Substitutions in a nanobody against PatD

The target was the heterocyst frequency control protein PatD from Spirulina: MPSPLNCEQYAAIAKPLLDLRKFLTLPEQSVSMAQKRFVVIKQVYQTTILRLDLERLDPQSRSIVTELHRLIRLLETQLMFLKSARTEAAIALRQQQTLEHLNHFIQLLEQFDPARS

The starting nanobody, numbered sequentially along its chain, was: QVQLVESGGGLVQAGGSLTLSCVASGRTSEILAMGWFRQAPGKEREFVAAIKLLSGRTNYADSVKGRFTISRDDAKNTVYLQMNSLKPEETAVYYCAAAKSYRALTSTSDYDYWGQGTQVTVSS

Folding the sequences together gives this model.
């Protein structure tokens, strides 16, 4: 399956994804700072993956892009839930859920790495 | 600019183990991959292992597969090379390297930053 992204496009989204994941694993974190990092991801997503013409993609790539569209919206919702959490248990649960969905997004996106061997 | 500092090298008997560390500092947000190379006296640097920092996907030289493990600690900007069942021919200076873009990562030309190296000596 050839990648629909070139190396520059892949790096552009990979950098802020890595930054957000690192931020979310730190012991002291601000939800507002996590949301700011996510805005960068959304901006890059809108100019790269969202611009892909689904009708020109092979079926596997189309399925991946469709799932990425779902996950980007889910991540936005998960960060909103994290912002509203008030107990340590709720915060930990929402953080774990956000990281799980972020890792799933990353796993799917990795299939578009143009330099994967 | 990115600085890479290796540590953990030393003398070990054949069959032994060592763990190397590489700490990245500076503009580490631009780093997408890190790797290890080694250079024995009179030889060219050769690829040992690499890891893509986002996905965690790893790649190993055939000669070390199953014995060496590369891993990362994103919070510490650190990459590790666990070396088990070491052989005398693996005596070399081991170098950490980092890349700003996505490439195959098995060639020295794929990397933008290099550490000063740490000596590993495997005695029989």

All structures and binding effects here are model predictions, and experiments might show something different.

Round 1. The binder received two substitutions, L to I at position 32 in CDR1 and K to D at position 100 in CDR3. The predicted verdict was improved binding, and this design became the template. L32 had rested against the target's A11, A14 and K15; I32 kept only K15, while the binder's Y102 picked up A11. K100 had only grazed K15, whereas D100 made a backbone hydrogen bond with it. Removing a positive charge near that lysine may have helped, but neither substitution was tested alone.

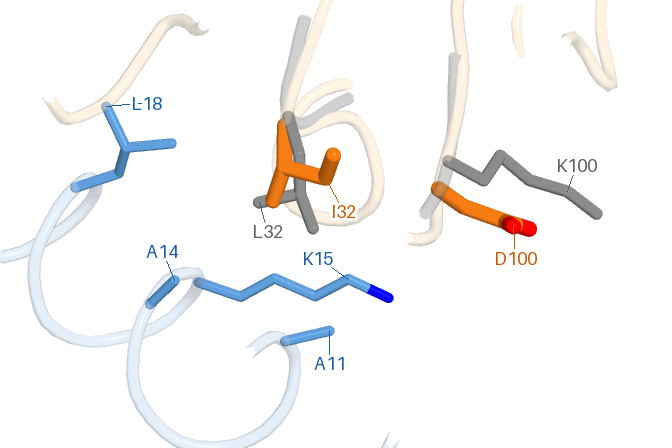
L to I at position 32 and K to D at position 100, near the target's A11, A14, K15 and L18, with old side chains gray, new ones orange and target residues blue. Dashes in these pictures mark polar contacts in a single prediction; the text follows the consensus of the predictions, so the two can differ.

Round 2. With S to R at position 55 in CDR2, the binder was expected to bind far less avidly than the template. S55 had sat against the target's E110, and the variant could not be placed reliably. Arginine might seem a natural partner for glutamate, but the binder's R57 already paired with E110, and a second long, positive side chain may have crowded the site.

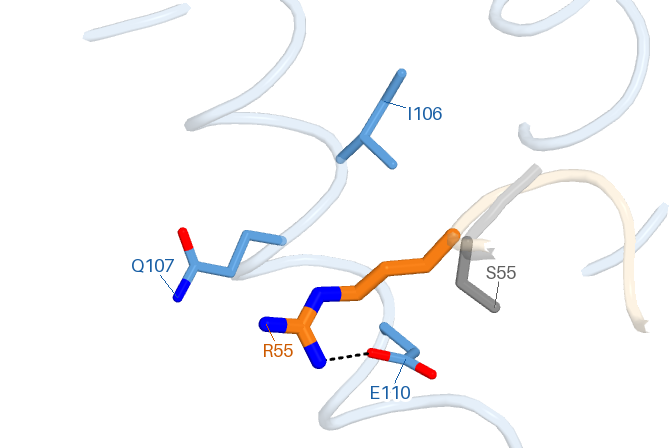
S to R at position 55, with the target's I106, Q107 and E110.

Round 3. The sequence containing L to Q at position 54 and S to L at position 55 was predicted to bind much more loosely. L54, also in CDR2, had nestled among the target's A14, L17, L18 and I106, with its backbone hydrogen-bonded to R21. The variant had no dependable docking arrangement. A polar amide in that hydrophobic patch and extra bulk beside E110 were both plausible causes.

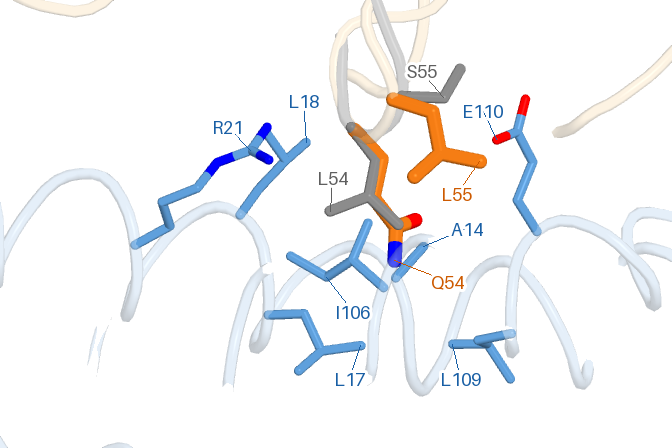
L to Q at position 54 and S to L at position 55, laid onto the template's pose near the target's A14, L17, L18, I106 and E110.

Round 4. For I to F at position 32 with Y to V at position 102 in CDR3, the computed verdict was greatly worsened binding. F32 reached the target's A11, A14 and K15, where I32 had touched only K15. However, Y102 had covered Y10, A11, A14 and D113, and V102 met only C7. Losing those contacts may have outweighed the gain, although the phenylalanine could itself have fitted poorly.

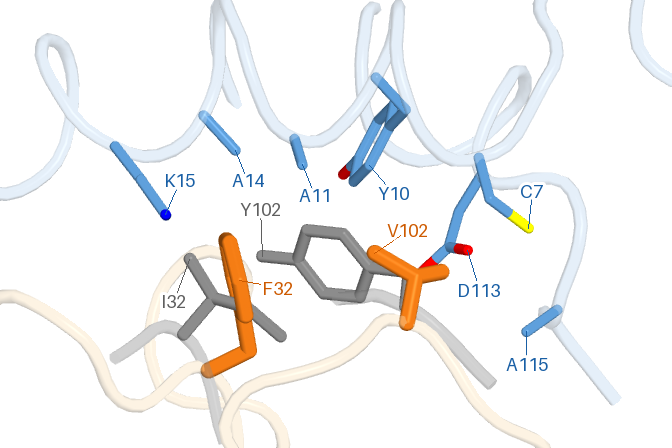
I to F at position 32 and Y to V at position 102, with the target's C7, Y10, A11, A14, K15 and D113.

Round 5. Given I to V at position 32 and L to I at position 54, the binder was expected to bind far less avidly than the template. No trustworthy pose remained to compare with I32 against the target's K15 or L54 in its hydrophobic patch. Both substitutions preserved hydrophobicity, so shape probably mattered: valine is shorter than isoleucine, and isoleucine branches closer to the backbone than leucine.

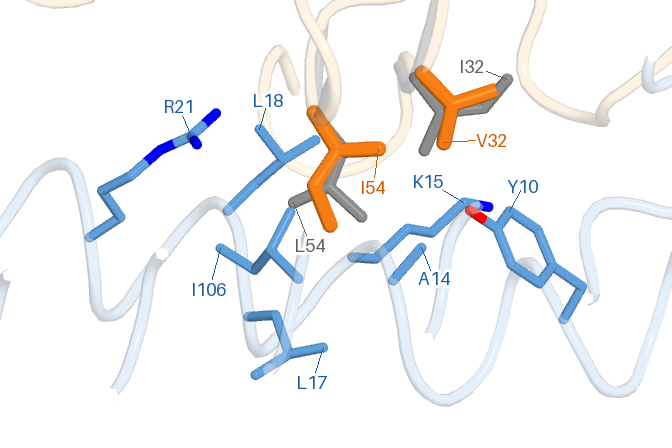
I to V at position 32 and L to I at position 54, with the target's A14, K15, L17, L18 and I106.

Round 6. The sequence containing L to Y at position 54 was modelled as binding much more loosely, and its placement on the target was uncertain. Because this substitution came alone, it showed how sensitive the position was. The space that leucine had filled between the target's A14, L17, L18 and I106 probably could not accommodate a large, flat ring with a polar tip.

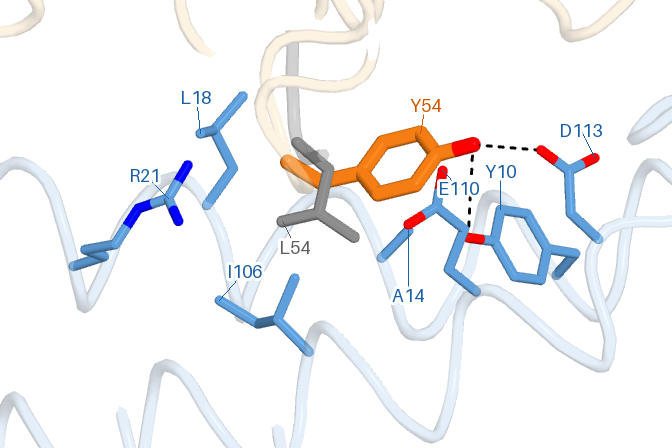
L to Y at position 54, with the target's A14, L18, R21 and I106.

Round 7. For Y to N at position 102, the predicted verdict was improved binding, and the variant became the template. Tyrosine had lain against the target's Y10, A11, A14 and D113. Asparagine touched C7 and Y10 and donated a hydrogen bond to D113, while the binder's I32 gained contact with A11. The ring was therefore dispensable, perhaps because a small amide could satisfy the aspartate, something the valine of round 4 could not do.

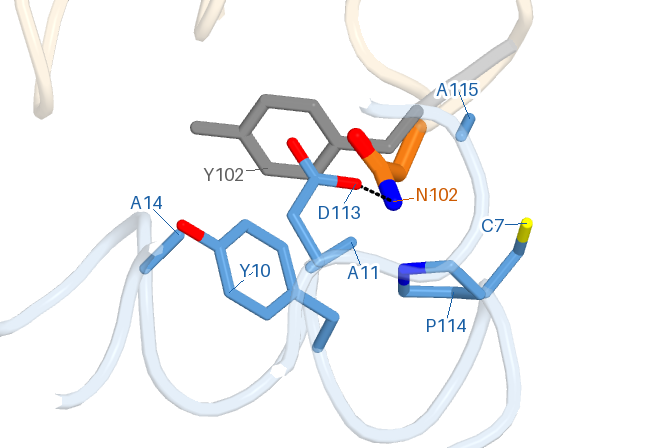
Y to N at position 102, with the target's C7, Y10, A11, A14 and D113.

Round 8. With I to L at position 31 and I to M at position 32, both in CDR1, the binder was expected to bind less avidly than the template. Either residue at position 31 merely brushed the target's L18. M32 kept isoleucine's contacts with A11 and K15 and added Y10, so the contacts did not explain the decline. Holding a flexible methionine in place may have carried a cost.

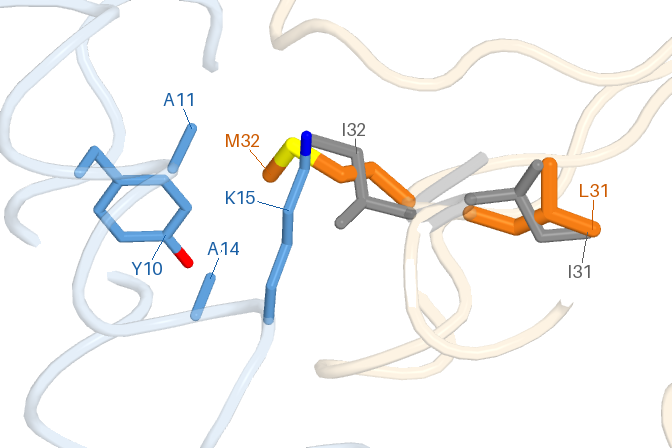
I to L at position 31 and I to M at position 32, with the target's Y10, A11, A14 and K15.

Round 9. The sequence containing T to D at position 28 in CDR1 and K to N at position 52 in CDR2 was predicted to bind much more loosely. D28 formed a salt bridge with the target's K22, which threonine had hardly reached. K52, however, had made a salt bridge with D113 and a hydrogen bond to the backbone of A115, and N52 only skimmed D113. The shorter, neutral side chain was the likelier culprit, though it was not tested alone.

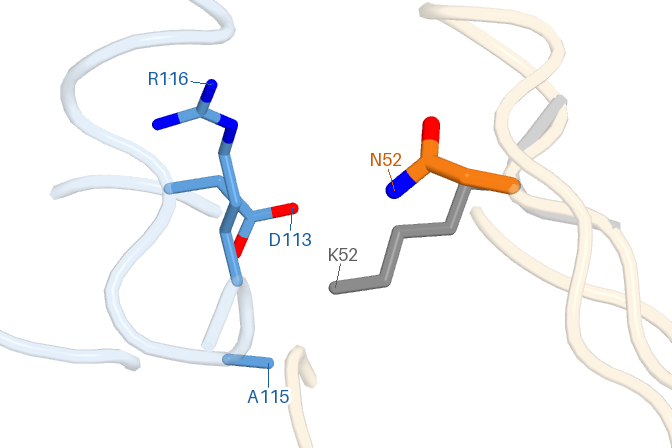
K to N at position 52, with the target's D113, A115 and R116.

Round 10. For I to V at position 31 with K to R at position 52, the computed verdict was roughly steady binding, and the template was retained. V31, like isoleucine, had little contact with the target's L18. R52 lost the salt bridge to D113 but kept the hydrogen bond to the backbone of A115 and also leaned against that residue. Together with round 9, this suggested that reaching A115 with a long, basic side chain mattered more than the salt bridge itself.

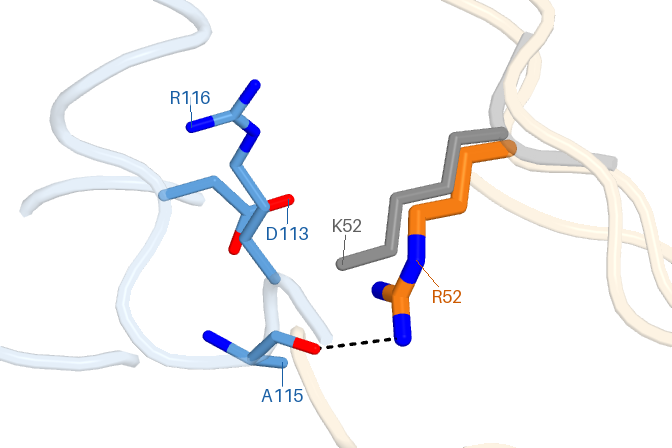
K to R at position 52, with the target's D113, A115 and R116.

Round 11. With S to I at position 55, the binder was expected to bind less avidly than the template. Isoleucine kept serine's contact with the target's E110 and added Q107. Both neighbours are polar, so the extra contact may have meant covering groups that preferred water. As in round 2, a larger side chain here fared worse than serine.

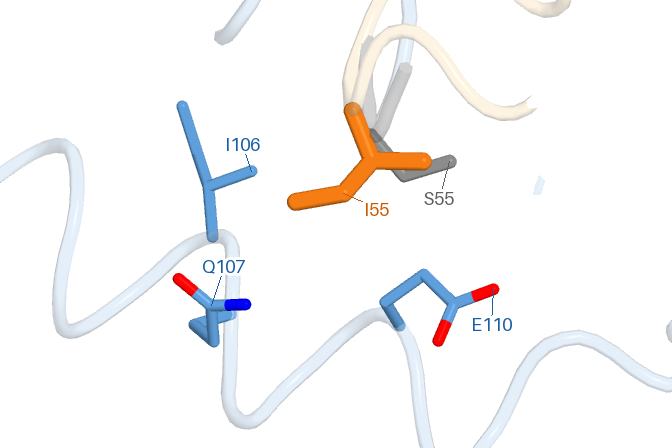
S to I at position 55, with the target's I106, Q107 and E110.

Round 12. The sequence containing L to A at position 54 was predicted to bind much more loosely, with no convincing bound arrangement. Alanine's single methyl group presumably could not span the target's A14, L17, L18 and I106 as leucine had. Alongside round 6, this suggested that too little bulk was as damaging as too much.

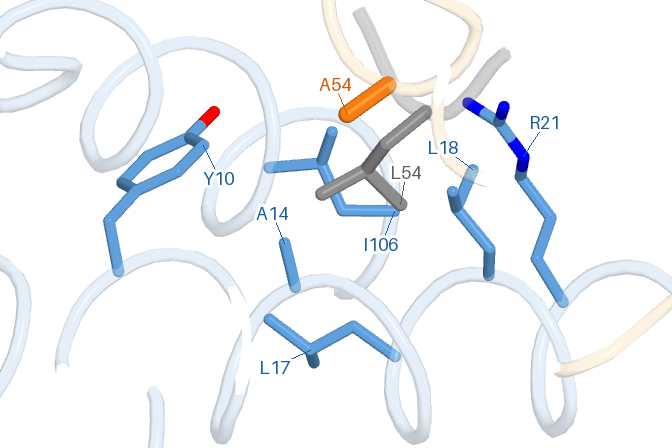
L to A at position 54, with the target's A14, L17, L18 and I106.

Round 13. For R to S at position 103 in CDR3, the predicted verdict was improved binding, and this design became the template. Arginine and serine both made only glancing contact with the target's A115, so the contacts offered no explanation. Shedding a long, charged side chain may have suited the loop's conformation.

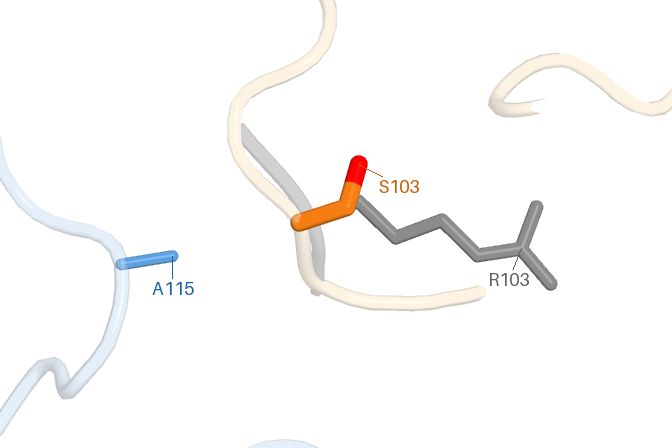
R to S at position 103, with the target's A115.

Round 14. Given E to Y at position 30 in CDR1 and S to N at position 55, the binder was expected to bind far less avidly than the template. E30 had been at the fringe of the target's K15, and S55 against E110; the variant's position was unresolved. Losing a negative charge near the lysine or enlarging position 55 again could have been responsible.

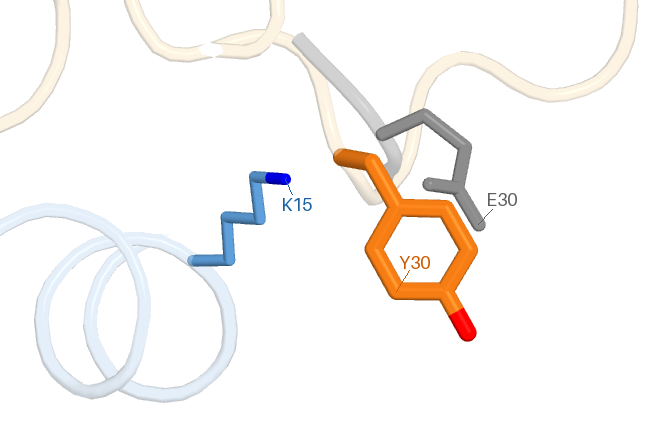
E to Y at position 30, laid onto the template's pose beside the target's K15.

Round 15. The sequence containing L to V at position 54 was modelled as binding more loosely. Valine kept the backbone hydrogen bond to the target's R21 and the contacts with A14, L18 and I106, but lost L17, while the binder's I32 lost A11. One carbon shorter than leucine, it apparently filled the patch only partly.

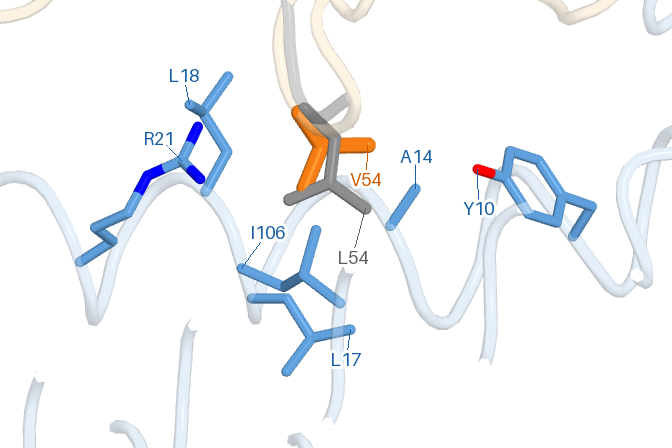
L to V at position 54, with the target's A14, L17, L18, R21 and I106.

The best design was the template from round 13, predicted to bind far better than the start, with a confidently modelled interface. It carried L to I at position 32, K to D at position 100, Y to N at position 102 and R to S at position 103.

Its sequence was: QVQLVESGGGLVQAGGSLTLSCVASGRTSEIIAMGWFRQAPGKEREFVAAIKLLSGRTNYADSVKGRFTISRDDAKNTVYLQMNSLKPEETAVYYCAAADSNSALTSTSDYDYWGQGTQVTVSS

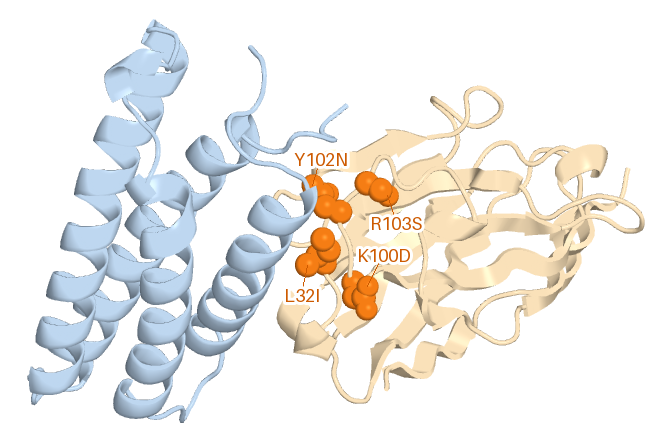
The final complex, with the target pale blue, the binder pale orange and the side chains that differ from the start as orange spheres.

Against PatD, the predictions favored a binder built around CDR2. They called for leucine at position 54 to fill the patch formed by the target's A14, L17, L18 and I106, a small serine at 55 beside E110, and lysine or arginine at 52 to reach the backbone of A115. Further contacts, never varied, came from the binder's L53 on L18, R57 on E110 and R116, and framework D74 and N77 on R21 and K22, respectively.

Around this core, the predictions favored asparagine at 102 to hydrogen-bond with the target's D113, serine over arginine at 103, and the jointly introduced I32 and D100 near K15. They argued against resizing or reshaping L54, enlarging S55 and probably shortening K52. An added contact was no guarantee that a design would be predicted to bind more tightly.